Tuning a nanobody against an acyl-CoA thioesterase

The starting design is a nanobody modelled against an acyl-CoA thioesterase from Alteromonadaceae, lying across the target's strands and N-terminal end.

Target sequence: MKRVALNYNIPFFDVDSYRVVWHGNYPKYLEMSRCALLNDIGCPYGVMEEHGFFFPIVDLQVKYVKPLVFEQKIIIESYLVEWKNRLKINYVIRDQQSGDICTKAKSTQFAVAMAERITQYEMPAFVVDAVNAWMKKDD

Starting nanobody: QVQLQESGGGLVQPGGSLRLSCAASGSDISMYDLGWYRQPPGKQREWVATIVNPRYIRYADSVKGRFAISRDNAKNTVYLQMNDLKPEDTAVYYCNADYDFDDSWGQGTQVTVSS

The predicted pose of the binder on its target:
Amino acid sequence: MKRVALNYNIPFFDVDSYRVVWHGNYPKYLEMSRCALLNDIGCPYGVMEEHGFFFPIVDLQVKYVKPLVFEQKIIIESYLVEWKNRLKINYVIRDQQSGDICTKAKSTQFAVAMAERITQYEMPAFVVDAVNAWMKKDD
Amino acid sequence: QVQLQESGGGLVQPGGSLRLSCAASGSDISMYDLGWYRQPPGKQREWVATIVNPRYIRYADSVKGRFAISRDNAKNTVYLQMNDLKPEDTAVYYCNADYDFDDSWGQGTQVTVSS
């Protein structure tokens, strides 16, 4: 799967008194990678809004394989697994030096028409077209 | 659930080469992140290389430039070409396949670099 990856150094304000990342910070890491993925596709949230849609997260699952700690250098990876009916994204957080997988996650988003506040059964065509063009760029 | 079987390990002199293979069965590996890890004698398992796709390949610093990971999705197989082997490369080598919330490991193959 085509994948986007971000480097991130765990700062002090992300950790608790044991210098371990507080679990409430993980959605932030996932969102940073998701935004980079959508931008690379050509569908950042601003473009989605211009087309009259917003894309709420309706399911988020996080598996904490190994804790993240202060000053750890990590890679936050994301990739698409579905974009026909729902926008489904998988995430992997790796230790940059050891290559260990520290976190696995997945999210699901629906498209909602902003004016009507109606959940769409299918992803809007502009999203599907952007993903298909993005997939072809590396072939 | 994918099952993994390593092969190609053995005894080699310093400066020599080996090619490890990892055959997968039970599932198509095209969706999997594939990797090689090793466990040196008396030490913890350490990462060697990862291949996600042709544009996303990473190596541990200790093997960069000497080792090459590749995948053949048609043969359901991942490879590790190891060149310019050093005594420090002596370890049991494990292949790994990771997708979604699951991962699978092979049983390992011994590589010994000794004169």

Numbering runs sequentially along each chain, without an antibody scheme. The nanobody's CDR1 sits by the target's Met1 and Arg3, CDR2 reaches Ile75 and Glu77, and CDR3 meets Lys104 and Lys106. Framework Trp47 rests on the target's Ser98 and Gly99.

Every structure here, and every rise, fall or tie, comes from computation rather than measurement. Each variant is built on and compared with the best design so far, called the parent.

1. What happens with arginine in place of Asp100 and tryptophan in place of Phe101? Asp100 forms a salt bridge with the target's Lys106, and Phe101 lies against Gln61, Lys63 and residues 104 to 106. Predicted affinity falls sharply, and the model finds no reliable placement. Arginine would bring positive charge to a lysine-rich patch, a plausible cause, though the two changes cannot be separated.

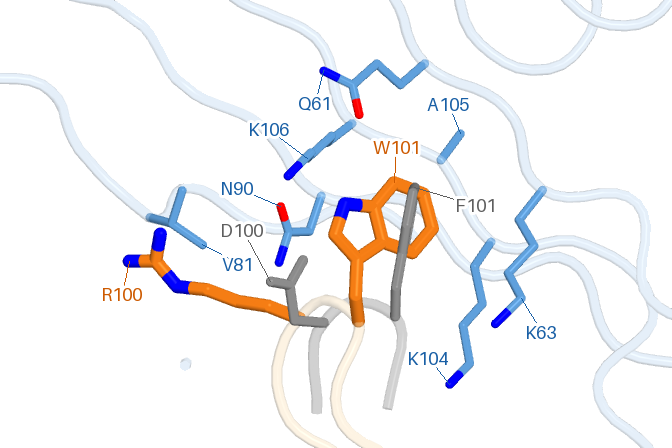
Arg100 and Trp101 near the target's Lys63, Lys104 and Lys106, with old side chains gray, new ones orange and target residues blue. Throughout, dashed lines are the polar contacts of just the one model drawn; some don't hold up in repeat predictions, and the text doesn't count them.

2. How about phenylalanine in place of Tyr32 and threonine in place of Tyr56? Tyr32 has no consistent target contact, while Tyr56 touches and hydrogen-bonds to the target's Glu77. The result is a large predicted loss, with no dependable structure. Losing that bond may matter in this parent, but either change could be responsible.

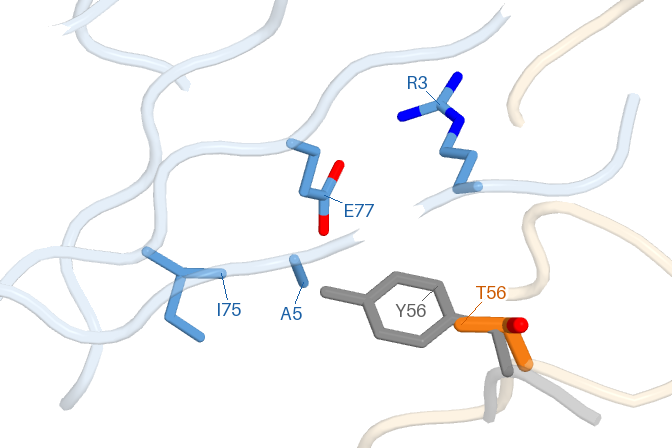
Threonine in place of Tyr56, with the target's Ala5, Ile75 and Glu77.

3. What do serine in place of Asp33 and isoleucine in place of Arg58 do? Asp33 pairs with the target's Arg3 and Arg94 but sits near the like-charged Glu77. Arg58 touches the target's Ile75 and bonds to the Gln96 backbone. Predicted affinity rises, and this variant becomes the parent. The nanobody shifts: Ser33 hydrogen-bonds to Arg94, Ile58 rests on Ile75 and Gln96, and Met31 and Asn53 gain backbone bonds with Arg3, while Tyr56 leaves Glu77. Less repulsion and a better hydrophobic match may both contribute.

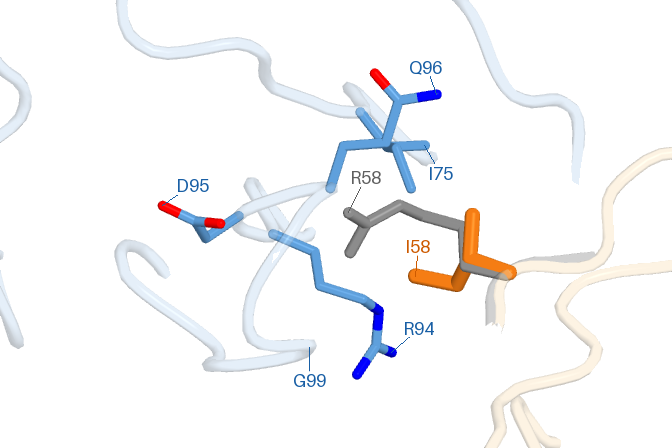
Isoleucine in place of Arg58 near the target's Ile75 and Gln96, with the old binder laid onto the new pose.

4. Next, what of serine in place of Tyr32 and tryptophan in place of Phe101? Tyr32 only grazes the target's Arg3, and Phe101 now covers residues 104 to 106. This variant is more likely to bind, by the model, and both changes stay. Ser32 remains marginal, while Trp101 also reaches the target's Lys63. A broader ring may suit the lysines' long hydrocarbon stems. That casts suspicion on Arg100 in the first variant, although the parent differs.

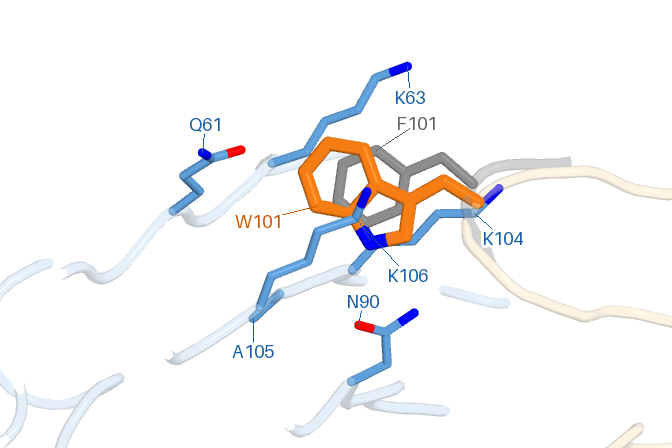
Tryptophan in place of Phe101, with the target's Lys63, Lys104, Ala105 and Lys106.

5. How does the design respond to tyrosine in place of Ser30 and leucine in place of Asn53? Ser30 touches the target's Met1, and Asn53 hydrogen-bonds to the backbone of Arg3. The pair is predicted to be highly damaging, leaving the binding position uncertain. Leucine's side chain cannot make that bond, which could explain it, though tyrosine may share the blame.

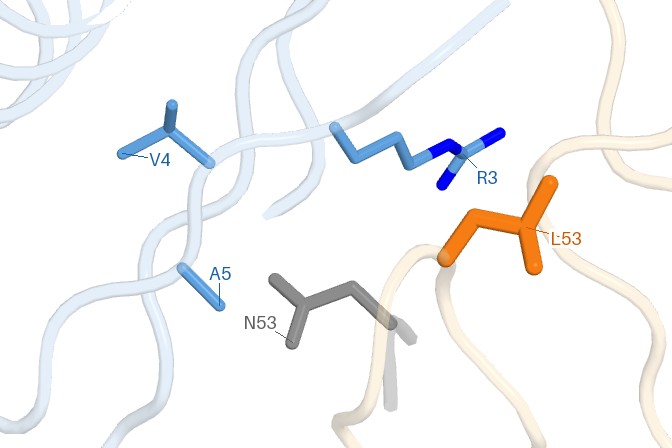
Leucine in place of Asn53, beside the target's Arg3, Val4 and Ala5.

6. What difference does isoleucine in place of Val52 make? Valine sits against the target's Arg3 and Glu77. The change brings a predicted gain and is carried forward. Ile52 keeps both contacts and adds the target's Ile75, although the nanobody's Thr50 and Ile58 lose touch with Arg94 and Gln96, respectively. One extra carbon probably fills spare room beside a hydrophobic neighbour.

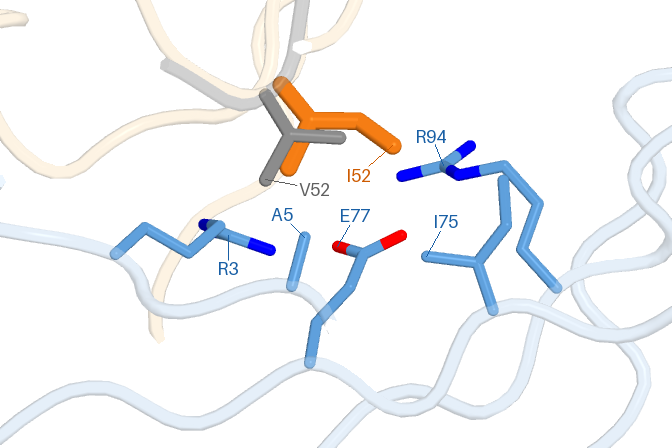
Isoleucine in place of Val52, among the target's Arg3, Ile75 and Glu77.

7. What follows from aspartate in place of Met31? Methionine nestles against the target's Lys2, Trp134 and Met135, and its backbone bonds to Arg3. Predicted affinity falls a long way. Asp31 keeps that bond and contacts Met1, but leaves all three packing partners, and CDR3 contacts rearrange. A short, charged side chain seems a poor substitute on this largely greasy patch.

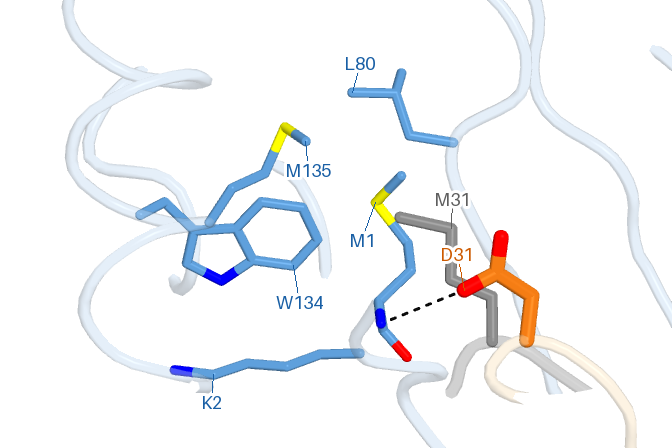
Aspartate in place of Met31, with the target's Met1, Lys2, Trp134 and Met135.

8. And tryptophan in place of Ile52? Isoleucine lies among the target's Arg3, Ile75 and Glu77. By the model, this variant is far less likely to bind, and no convincing complex emerges. The space that accepts a step up from valine is probably too tight for a double ring.

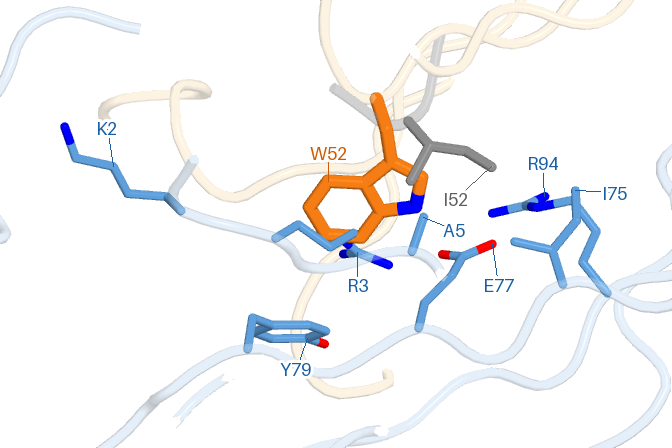
Tryptophan in place of Ile52 near the target's Arg3, Ile75 and Glu77, with the variant laid onto the earlier design's pose.

9. What comes of alanine in place of Ser33 and threonine in place of Tyr56? Ser33 touches the target's Arg3 and bonds to Arg94. Tyr56 now lies on the target's Ala5, Asn7 and Ile75, hydrogen-bonding to Asn7. The combination is predicted to be advantageous and becomes the parent. Ala33 stays on Arg3 and Thr56 on Ala5 and Ile75. Both hydrogen bonds go, as does the nanobody's Asp98 salt bridge to Lys104, while Asn53 gains contact with Met1 and Ile58 with Gln96. Smaller side chains may let the surfaces settle together, but the contacts offer no clear explanation. Unlike in the second variant, threonine here displaces no bond to Glu77.

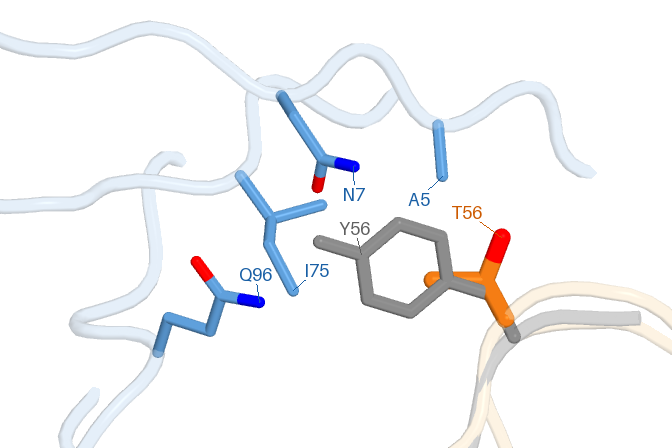
Threonine in place of Tyr56, with the target's Ala5, Asn7 and Ile75.

10. How do proline in place of Asp98 and isoleucine in place of Asp100 fare? Asp98 holds the target's Arg3 through a salt bridge and a backbone bond, and touches Ile101. Asp100 bonds with the target's Tyr79, Asn90 and Lys106. The predicted loss is large, and the model cannot place the nanobody with confidence. Both negative charges disappear from a positive surface, and proline may also distort the loop.

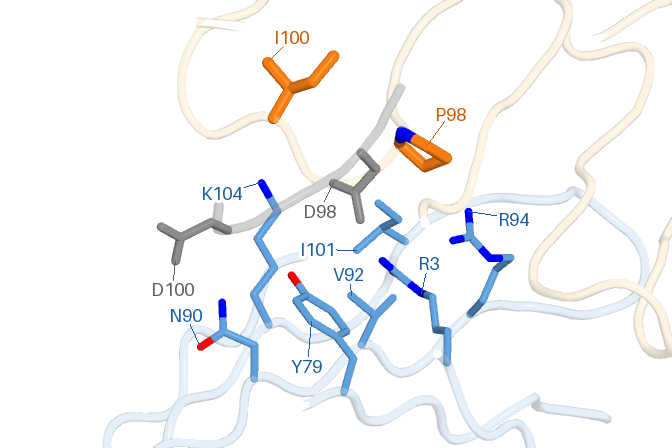
Pro98 and Ile100 near the target's Arg3, Tyr79 and Asn90, with the variant laid onto the earlier design's pose.

11. What is the effect of proline in place of Arg55? Arginine leans on the target's Met1. Predicted affinity falls. Pro55 makes no lasting contact, and the nanobody's Met31, Asn53 and Pro54 lose their contacts with Met135, Met1 and Asp139, respectively. Proline's rigid backbone may reshape CDR2, spreading the cost beyond one side chain.

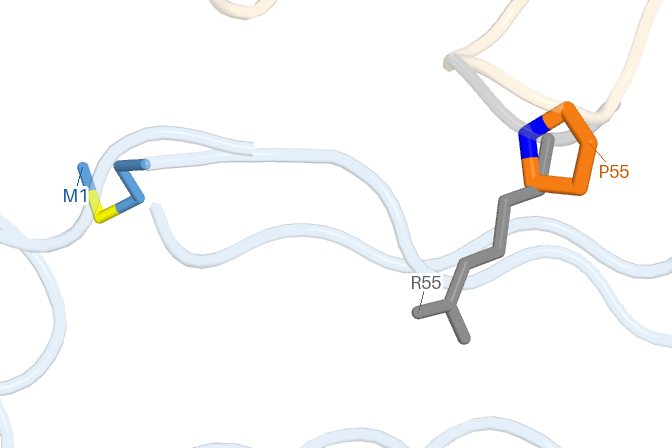
Proline in place of Arg55, with the target's Met1.

12. What about glutamate in place of both Asp98 and Tyr99? Asp98 pairs with the target's Arg3, and Tyr99 rests on Tyr79. The variant is less likely to bind, by the model. Glu98 forms salt bridges with Arg3 and Arg94 but approaches the target's Glu77 and loses the backbone bond, while Glu99 hardly reaches Tyr79. Repulsion and lost aromatic contact could each outweigh the added bridge.

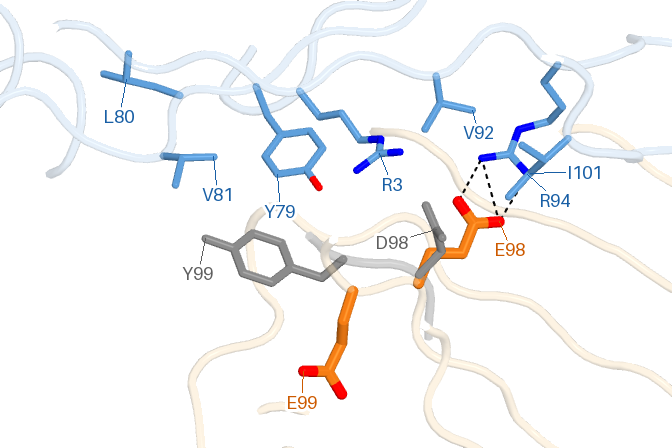
Glu98 and Glu99, with the target's Arg3, Tyr79 and Arg94.

13. Where do serine in place of Thr56 and phenylalanine in place of Ile58 lead? Both old residues touch the target's Ile75, with Thr56 also on Ala5 and Ile58 on Gln96. Together they give a predicted loss. Phe58 keeps the same partners, but Ser56 leaves Ile75 and only brushes Ala5. Threonine's methyl group may be useful here, though the ring could also fit less well.

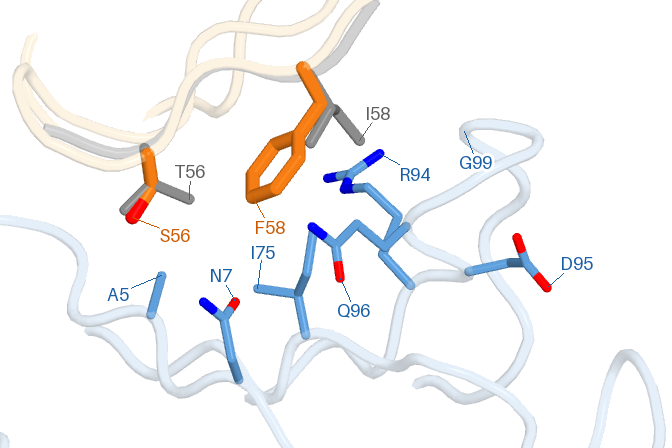
Ser56 and Phe58, with the target's Ala5, Ile75 and Gln96.

14. What results from isoleucine in place of Thr56 and threonine in place of Asp98? Thr56 spans the target's Ala5 and Ile75, and Asp98 pairs with Arg3. Predicted affinity falls steeply. Ile56 touches only Ala5. Thr98 retains the backbone bond to Arg3 and contact with the target's Ile101, but has no charge for a salt bridge. That is a likely cost, although neither change is tested alone.

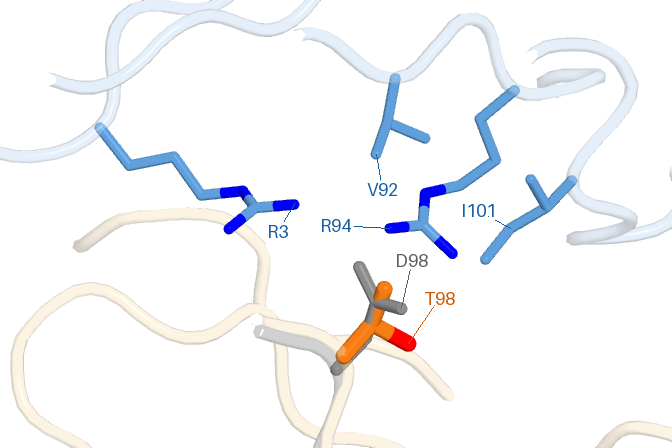
Threonine in place of Asp98, with the target's Arg3, Arg94 and Ile101.

15. What does tyrosine in place of Ser30 do by itself? Serine now has only glancing contact with the target's Lys2. The change is predicted to be neutral, so the parent stays. Tyr30 lies against Lys2 and hydrogen-bonds to it, apparently to little benefit. This points toward Leu53 as the trouble in the fifth variant, albeit in another parent.

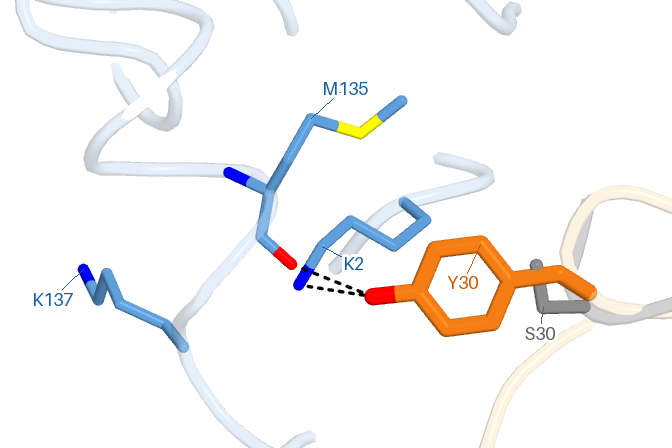
Tyrosine in place of Ser30, with the target's Lys2, Met135 and Lys137.

16. How does the interface take glycine in place of Ser32 and tryptophan in place of Asp98? Ser32 skims the target's Arg3, which Asp98 holds by charge and a backbone bond. The variant is much less likely to bind, by the model. Gly32 stays peripheral, while Trp98 leaves Arg3 for the target's Val92 and Lys104. The nanobody's Tyr99 loses Tyr79, and Asp100 loses its bridge to Lys106. The bulky ring probably unsettles CDR3, and glycine may loosen CDR1.

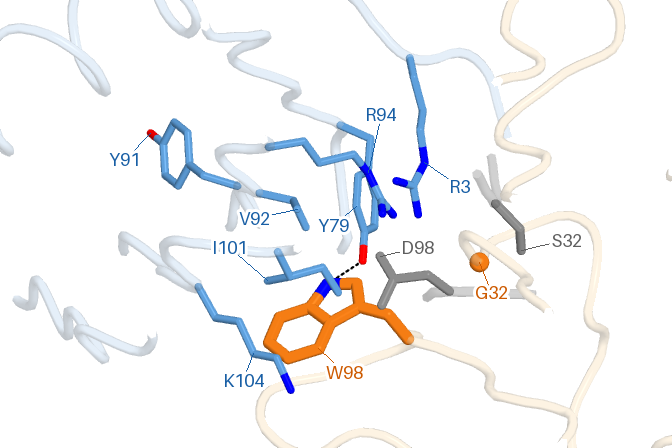
Gly32 and Trp98, with the target's Arg3, Val92 and Lys104.

17. What happens with glutamine in place of Asn53 and isoleucine in place of Pro54? Asn53 touches the target's Met1 and bonds to the Arg3 backbone, while Pro54 rests on Asp139. These changes are predicted to be severely damaging. Ile54 still meets Asp139, but Gln53 loses the bond and scarcely touches Arg3 and Ala5. The nanobody's Thr56 also leaves Ile75, and Asp98 loses its salt bridge. Asparagine's exact reach may matter, as may the turn that proline sets.

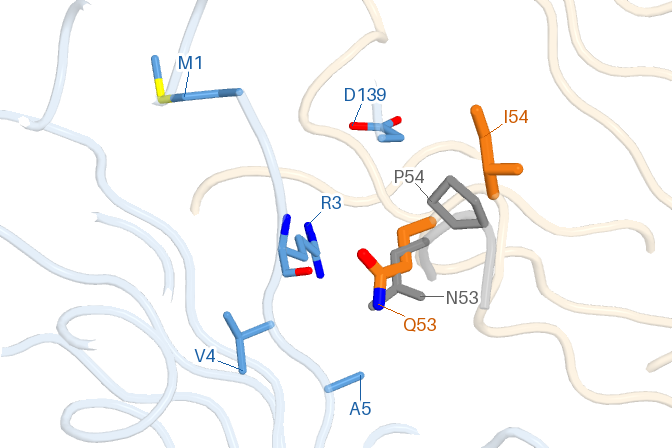
Gln53 and Ile54, with the target's Met1, Arg3, Ala5 and Asp139.

The best design overall is the ninth variant, carrying Ser32, Ala33, Ile52, Thr56, Ile58 and Trp101. Its predicted affinity is far above that of the start, and its interface is modelled with confidence.

Final nanobody: QVQLQESGGGLVQPGGSLRLSCAASGSDISMSALGWYRQPPGKQREWVATIINPRTIIYADSVKGRFAISRDNAKNTVYLQMNDLKPEDTAVYYCNADYDWDDSWGQGTQVTVSS

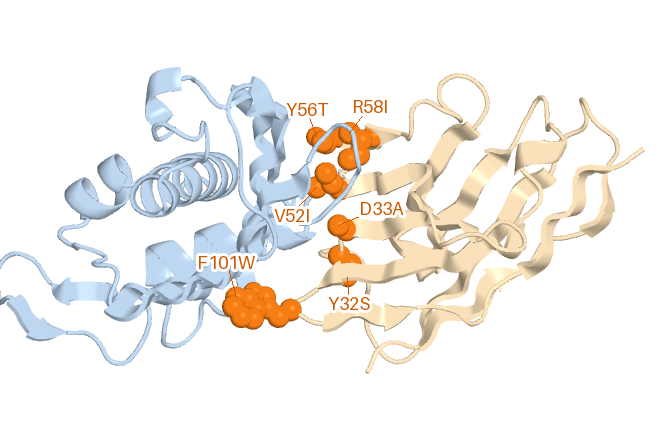
The whole final complex, with the target pale blue, the binder pale orange and side chains that differ from the start as orange spheres.

The predictions favor a binder that surrounds the target's Arg3, with backbone-level hydrogen bonds from Met31 and Asn53, a small uncharged residue at 33, and a salt bridge from Asp98. They favor a second aspartate at 100, facing the target's Asn90 and Lys106, and aromatic rings at 99 and 101, against Tyr79 and the lysines respectively. Much of this rests on paired changes, so individual credit is uncertain.

The clearest evidence concerns hydrophobic fit: methionine at 31 against the target's Trp134 and Met135, and isoleucine at 52 against Ile75, joined there by Thr56 and Ile58. Position 30 has some freedom. The predictions argue against aspartate at 31, tryptophan at 52, proline at 55, replacing Asn53 or either of the aspartates at 98 and 100, and bringing negative charge close to the target's Glu77.